Target, bacterial ribosome-binding factor A: MRQRQERLSALIREEISEILLRRVKDPRISSFLVITEVKMSKDLRYAHIYVSVYGSEEEKKQTMQGLESAKGFIRSELGKDLRIRFVPEIFFELDDSLEKGDRILRKLKELGLEDEQDSE

Starting binder, a 64-residue miniprotein with three helices: QNKKDYNKVKFMYLVALYQLLYSRRLYKQAYKKFKEAAKKFPELKPVIKKMEKKLKRVLRKLNQ

Co-folded model of the target and the binder:
Amino acid sequence: MRQRQERLSALIREEISEILLRRVKDPRISSFLVITEVKMSKDLRYAHIYVSVYGSEEEKKQTMQGLESAKGFIRSELGKDLRIRFVPEIFFELDDSLEKGDRILRKLKELGLEDEQDSE
Amino acid sequence: QNKKDYNKVKFMYLVALYQLLYSRRLYKQAYKKFKEAAKKFPELKPVIKKMEKKLKRVLRKLNQ
């Protein structure tokens, strides 16, 4: 069950990223946005989509409003792309971890590529 | 104003690096966006070259 959650989380992250990039036209949604994580419930009914947005607090607020407005469309496209019968309900959450670099630094350390001096 | 421009380029660099590490399928487009943002700020060229070098190092490591 845990590996299935992780696989589906990764697929959803990639697919929603593609949908946002190519199919969503809401001007409130910043082009300086990335999906950093998807957390699935155990029963696979709910997906929490963490997004990092560069900009002012107003630009972040507008982005979240645009994502909420497009939520039904995004969910519909996700179901079509993944060809799954029971598409999870999705929830968007702001995440500032990309700006802090925590996940990137951990991964670079695992690969033996971390160098704090390269970041300066 | 150079600080704000640097922060934009850095964010796009971090997005490119993130996609390279966690979703290779999306890396090509993230890299293109980073290059487009970087092109607008030629005064940042030395920093941009370091960022590009890092992306290439990471890509080579992942291909091993």

The site on the target includes a helical stretch from R13 to L21, strand residues such as V34, T36 and V53, the loop aromatics F32 and Y54, and helical residues from L98 onward. The binder's first helix lies across the largely nonpolar middle of this site, its second runs beside target E14 and L21, and its third reaches target L113. All structures and binding outcomes here are predicted by computation, and none is measured in an experiment.

## Variant 1: K33R

Is predicted binding to the target worse or better with the binder swap K33R?

Neither, it is about unchanged. In the second helix, binder K33 rests against target L21 and hydrogen-bonds to the backbone of S31. Arginine keeps the positive charge but only grazes those residues, which suggests these contacts matter little. The starting binder remains the parent sequence, meaning the best design so far, on which each variant is built.

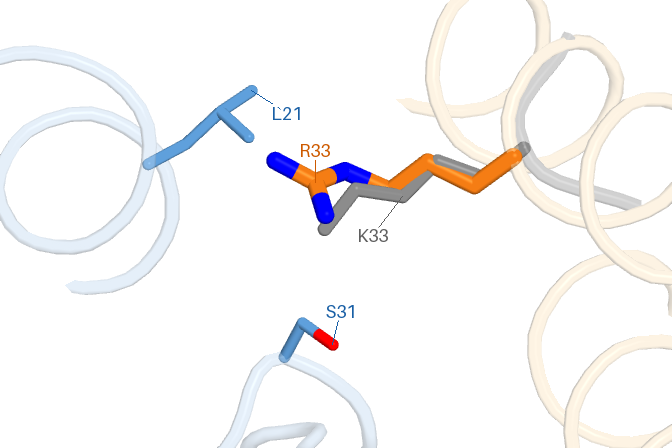
K33R beside target L21 and S31, with the old side chain in gray, the new one in orange and target residues in blue. Only one of the repeated predictions is pictured each time, with dashes for its possible hydrogen bonds; a bond that most other predictions lack is treated as absent in the text.

## Variant 2: K33R and R57H

What is the predicted verdict on K33R with R57H?

Neutral, so neither swap is kept. Binder R33 again loses the lysine's hydrogen bond. In the third helix, position 57 only brushes target L113 as either arginine or histidine, so there seems to be little to lose there.

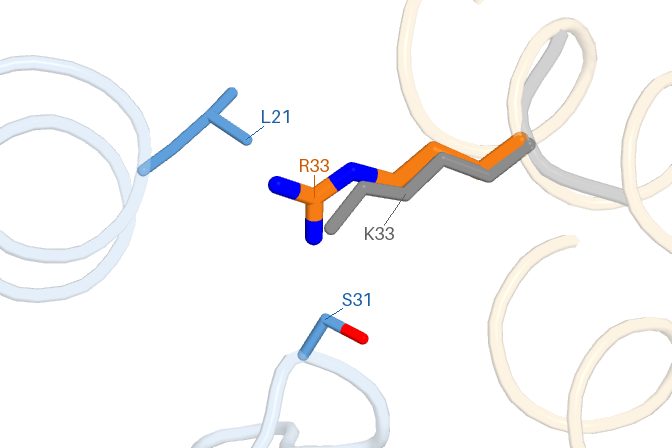
K33R with target L21 and S31.

## Variant 3: N7F and F11D

Do N7F and F11D together improve predicted binding?

No, they make it far worse. In the parent's first helix, N7 touches target Y54, while F11 nestles among target F32, V53, Y54, L98 and E99. The variant cannot be placed reliably on the target. A short, charged aspartate probably suits this mostly nonpolar pocket poorly, though N7F may share the blame.

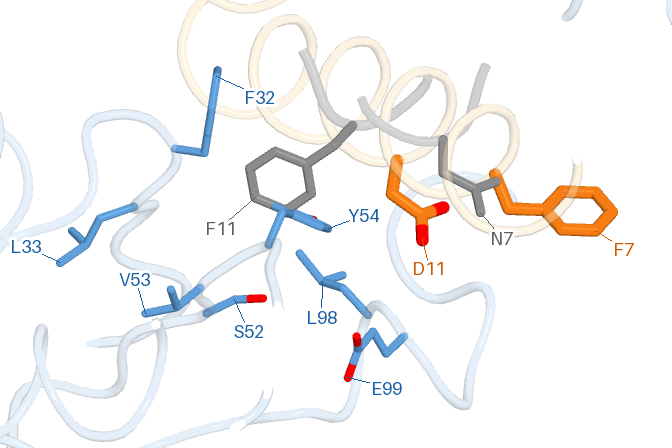
F11D and N7F with target F32, V53, Y54 and L98.

## Variant 4: K8R

Is the binder expected to be worse than the parent sequence after K8R?

No, it is predicted to bind about the same. Binder K8, in the first helix, leans on target Y54, and arginine reaches F32 as well. Elsewhere, binder K33 loses its hydrogen bond to target S31. The added contact brings no clear net gain, and the swap is dropped.

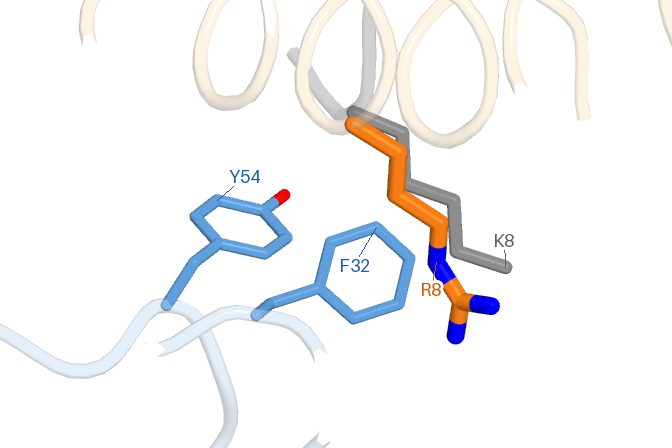
K8R beside target F32 and Y54.

## Variant 5: F11L

Is the F11L variant predicted to be an improvement on the parent sequence?

No, it is a step backward. Leucine is still hydrophobic, yet no dependable bound arrangement emerges. This lone swap suggests that the pocket lined by target F32, Y54 and L98 needs the size or flat face of phenylalanine as well as its nonpolar character.

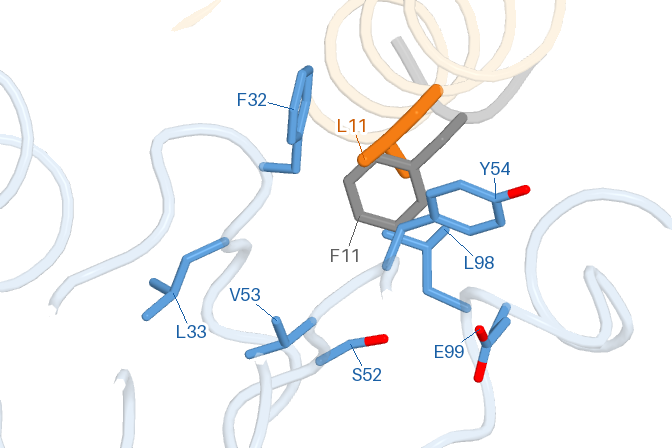
F11L among target F32, V53, Y54 and L98.

## Variant 6: V15I and A37Q

Is V15I with A37Q a favourable change for predicted binding?

Yes, it is favourable. In the first helix, binder V15 touches target V34, and the larger isoleucine also reaches F32. In the second, A37 has no lasting contact, whereas glutamine lies against target F32. Binder F11 also gains contact with target S52, while binder K33 loses its hydrogen bond. Fuller packing around F32 may explain the gain, but neither swap can be credited alone. Both enter the parent sequence.

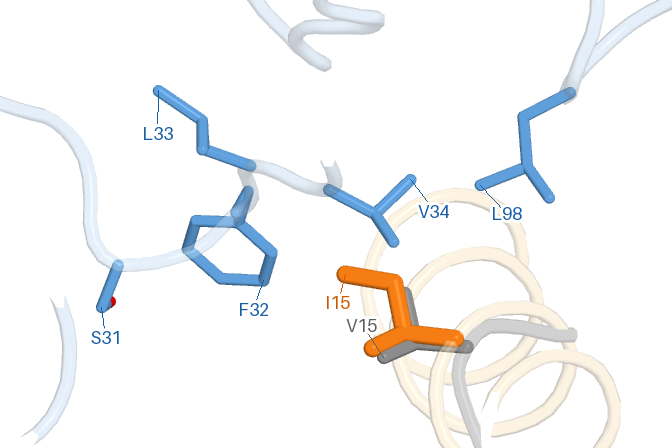
V15I near target F32, L33 and V34.

## Variant 7: F11Y

Is predicted binding worse or better with F11Y?

Worse. Tyrosine keeps most of the phenylalanine's contacts, loses target E99, and adds hydrogen bonds to target S52 and the backbones of S52 and V53. Burying a hydroxyl means stripping water from it, and the new bonds may not repay that cost. The parent keeps F11.

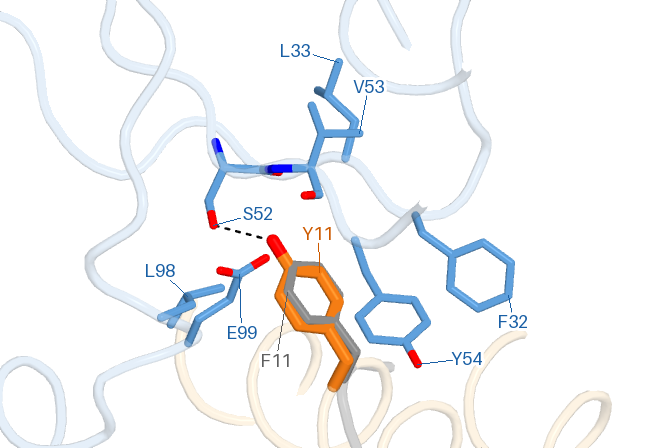
F11Y with target S52, V53, Y54 and E99.

## Variant 8: N7L and F11T

What is the computed verdict on N7L with F11T?

Detrimental. Binder L7 touches target Y54 as asparagine does, but T11 retains only target F32 and Y54, giving up S52, V53, L98 and E99. Neighbouring contacts shift too, with binder L14 leaving target L98. An underfilled pocket is a likely cause, although the swaps are not separated.

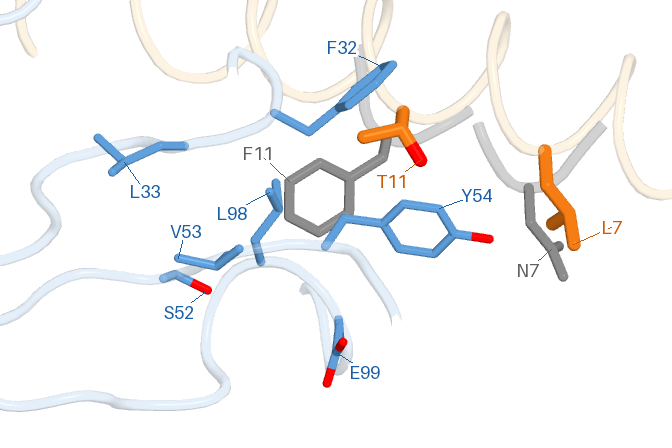
F11T and N7L with target F32, Y54 and L98.

## Variant 9: M12H and I15F

Do M12H and I15F improve modelled binding?

No, they make it much worse. In the parent's first helix, M12 and I15 both meet target F32, and I15 also meets V34. The variant has no trustworthy placement. Histidine may be too polar here, or phenylalanine too bulky, but the pair cannot tell us which.

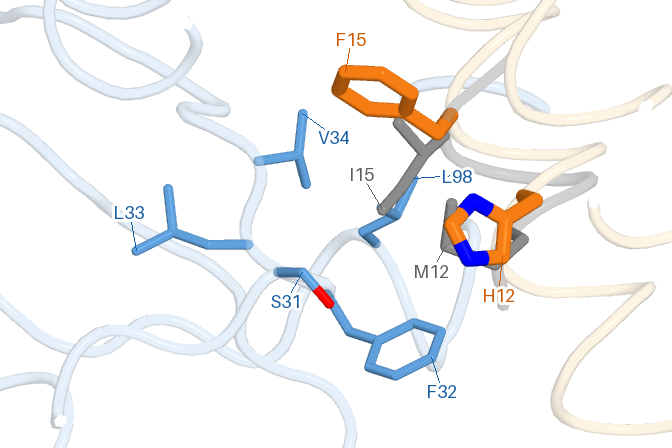
I15F and M12H near target F32 and V34.

## Variant 10: Q19E

Is the binder expected to be worse than the parent sequence after Q19E?

No, it is predicted to bind better. Binder Q19, in the first helix, only skims target R13 and V34. Glutamate is similar in size but negatively charged, and forms a salt bridge with R13. Binder L26 also settles against target E14 and S17. These gains apparently outweigh the hydrogen bonds that binder Y22 and S23 no longer make to R13. E19 joins the parent sequence.

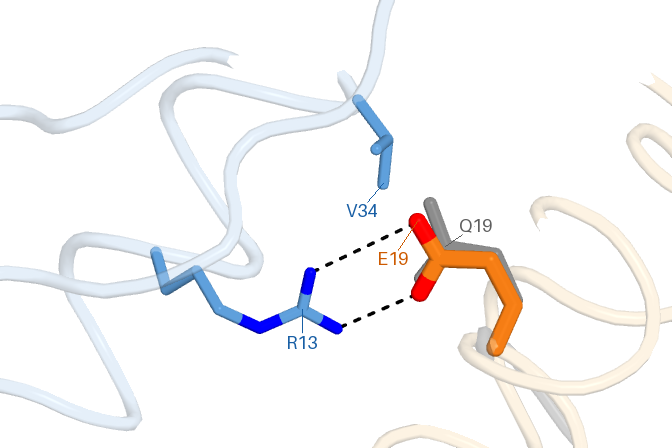
Q19E beside target R13 and V34.

## Variant 11: Y13F and L26H

Is the variant with Y13F and L26H predicted to improve on the parent sequence?

No, it loses ground. Removing the hydroxyl of binder Y13, in the first helix, removes a hydrogen bond to target D118. In the second helix, H26 keeps leucine's contacts and adds a hydrogen bond to target E18, but neighbouring binder R25 loses its salt bridge with target E14. Either loss could contribute.

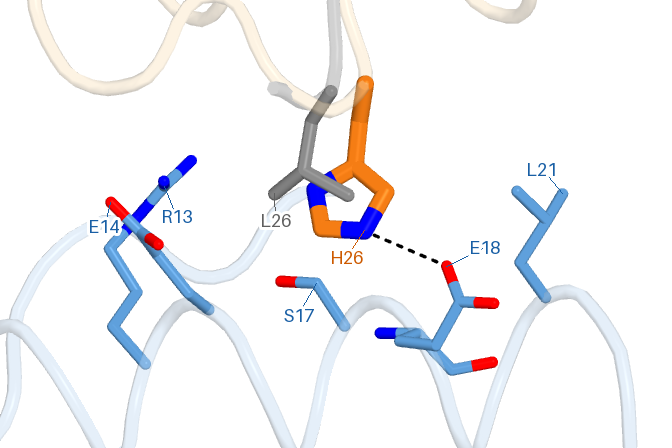
L26H with target E14, S17 and E18.

## Variant 12: Y13I and K33W

Are Y13I and K33W favourable for predicted binding?

No, the pair is strongly unfavourable, and its position on the target is uncertain. Isoleucine cannot replace the hydrogen bond from binder Y13 to target D118, and tryptophan may be too large for the lysine's place beside target L21. The tolerance for arginine at binder position 33 need not extend to a bulky ring.

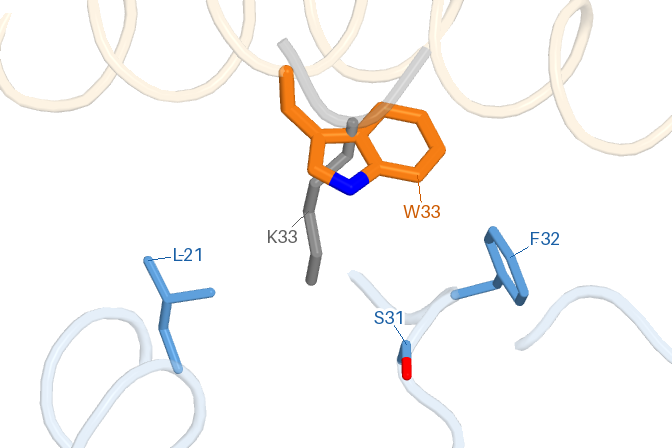
K33W near target L21, S31 and F32.

## Variant 13: F11Y and Y13H

Is computed binding worse or better with F11Y and Y13H?

Worse. Binder Y11 again hydrogen-bonds to target S52 and V53, while H13 loses the link to target D118. Since F11Y is harmful alone in an earlier parent, it may account for this result, and the effect of Y13H stays unclear.

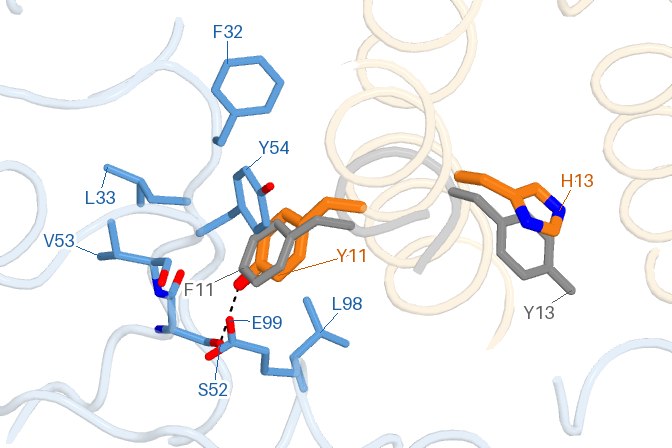
F11Y and Y13H, with target S52, V53 and Y54.

## Variant 14: E19Y and Q37F

What verdict do the predictions give on E19Y with Q37F?

Highly detrimental. Binder Y19 lies against target S17 and V34 but gives up the salt bridge with R13, and binder S23 loses its hydrogen bond to target E14. Binder F37 contacts target F32, as glutamine does. The lost charge pair is a plausible cause given the benefit of Q19E, though either new ring could add to the damage.

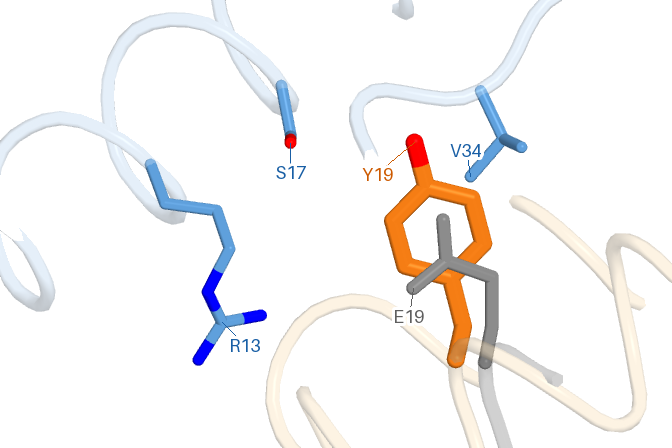
E19Y with target R13, S17 and V34.

## Variant 15: K10G

Does K10G improve predicted binding?

No, it makes it worse. Binder K10 has only glancing contact with target D118, S119 and E120, and glycine just brushes E120, so direct contacts explain little. Glycine may destabilize the first helix, and the swap also removes a positive charge near the target's acidic tail.

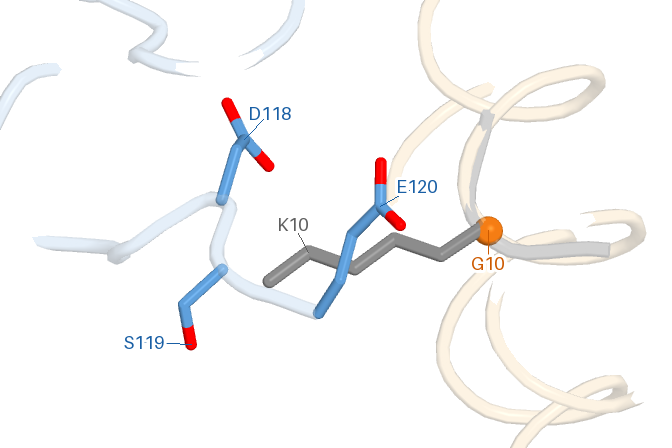
K10G near target D118, S119 and E120.

## Variant 16: K10S and M12W

Is the binder expected to be worse than the parent sequence after K10S and M12W?

Yes, it is predicted to bind far worse, with no reliable complex to inspect. Serine removes the charge near the target's tail, and rigid tryptophan may crowd target F32 where flexible methionine fits. Their separate effects are unknown.

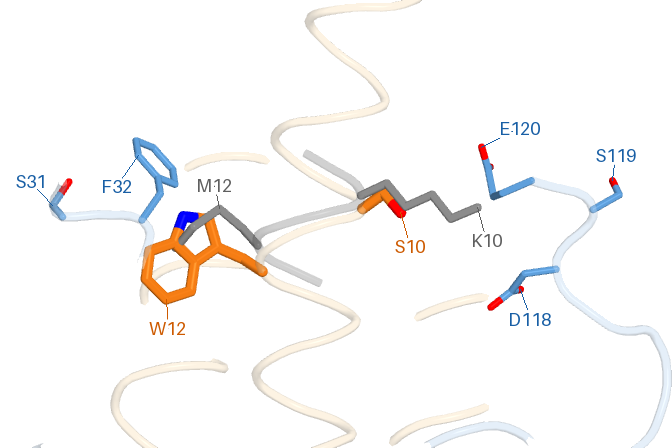
M12W and K10S with target F32, D118 and E120.

## Variant 17: Y18H and V58I

Is the variant with Y18H and V58I predicted to be an improvement on the parent sequence?

Yes, it is an improvement. In the first helix, binder H18 keeps tyrosine's hydrogen bond to the backbone of target T36 and its contacts with T36, L98 and I104, but loses R103. In the third helix, position 58 shifts from target L113 to E116, which binder K54 and R57 now also engage. The gain may come from this rearrangement or from histidine's smaller ring. Both swaps are kept.

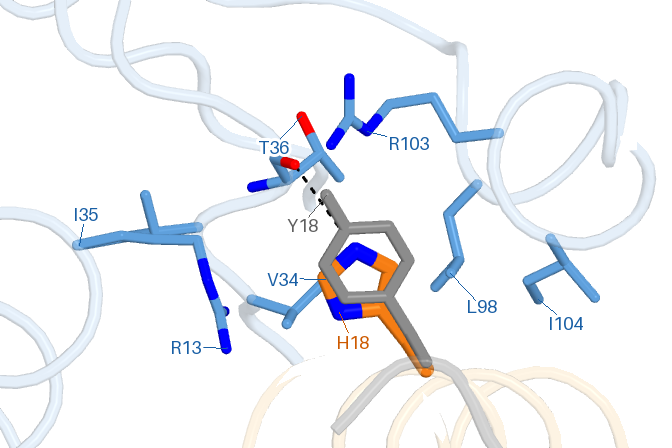
Y18H among target T36, L98, R103 and I104.

## The resulting design

The best design overall carries V15I, Y18H, Q19E, A37Q and V58I, and is predicted to bind far better than the starting binder, with a confidently modelled interface.

Its sequence: QNKKDYNKVKFMYLIALHELLYSRRLYKQAYKKFKEQAKKFPELKPVIKKMEKKLKRILRKLNQ

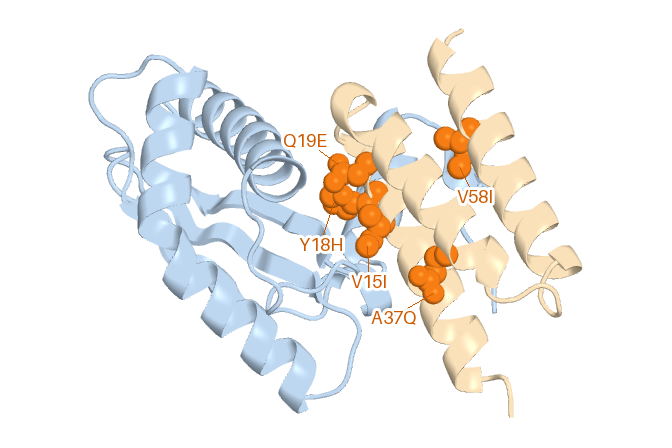
The whole final complex, with the target in pale blue, the binder in pale orange and side chains that differ from the start as orange spheres.

## What this target wants

The predictions favour a first helix with a closely fitted nonpolar face. The clearest preference is phenylalanine at binder position 11, against target V53, Y54 and L98: leucine and tyrosine each fare worse, as do pairs containing threonine or aspartate. Binder M12, I15 and Q37 cover target F32 to V34, while binder L14, L17 and L21, never varied here, cover target L98, I104 and L108.

Around this core, the best-supported polar choice is glutamate at binder position 19, opposite target R13. The favoured design also has a ring at position 18 that hydrogen-bonds to the backbone of target T36, and I58 among basic third-helix residues facing target D115, E116 and D118.

The predictions argue against glycine at binder position 10. On the weaker evidence of paired swaps, they also discourage replacing binder Y13 or putting rings at positions 12, 15, 19, 26, 33 and 37. Extra hydrogen bonds alone do not ensure better predicted binding, which appears to depend on matching size, polarity and charge to each part of the site.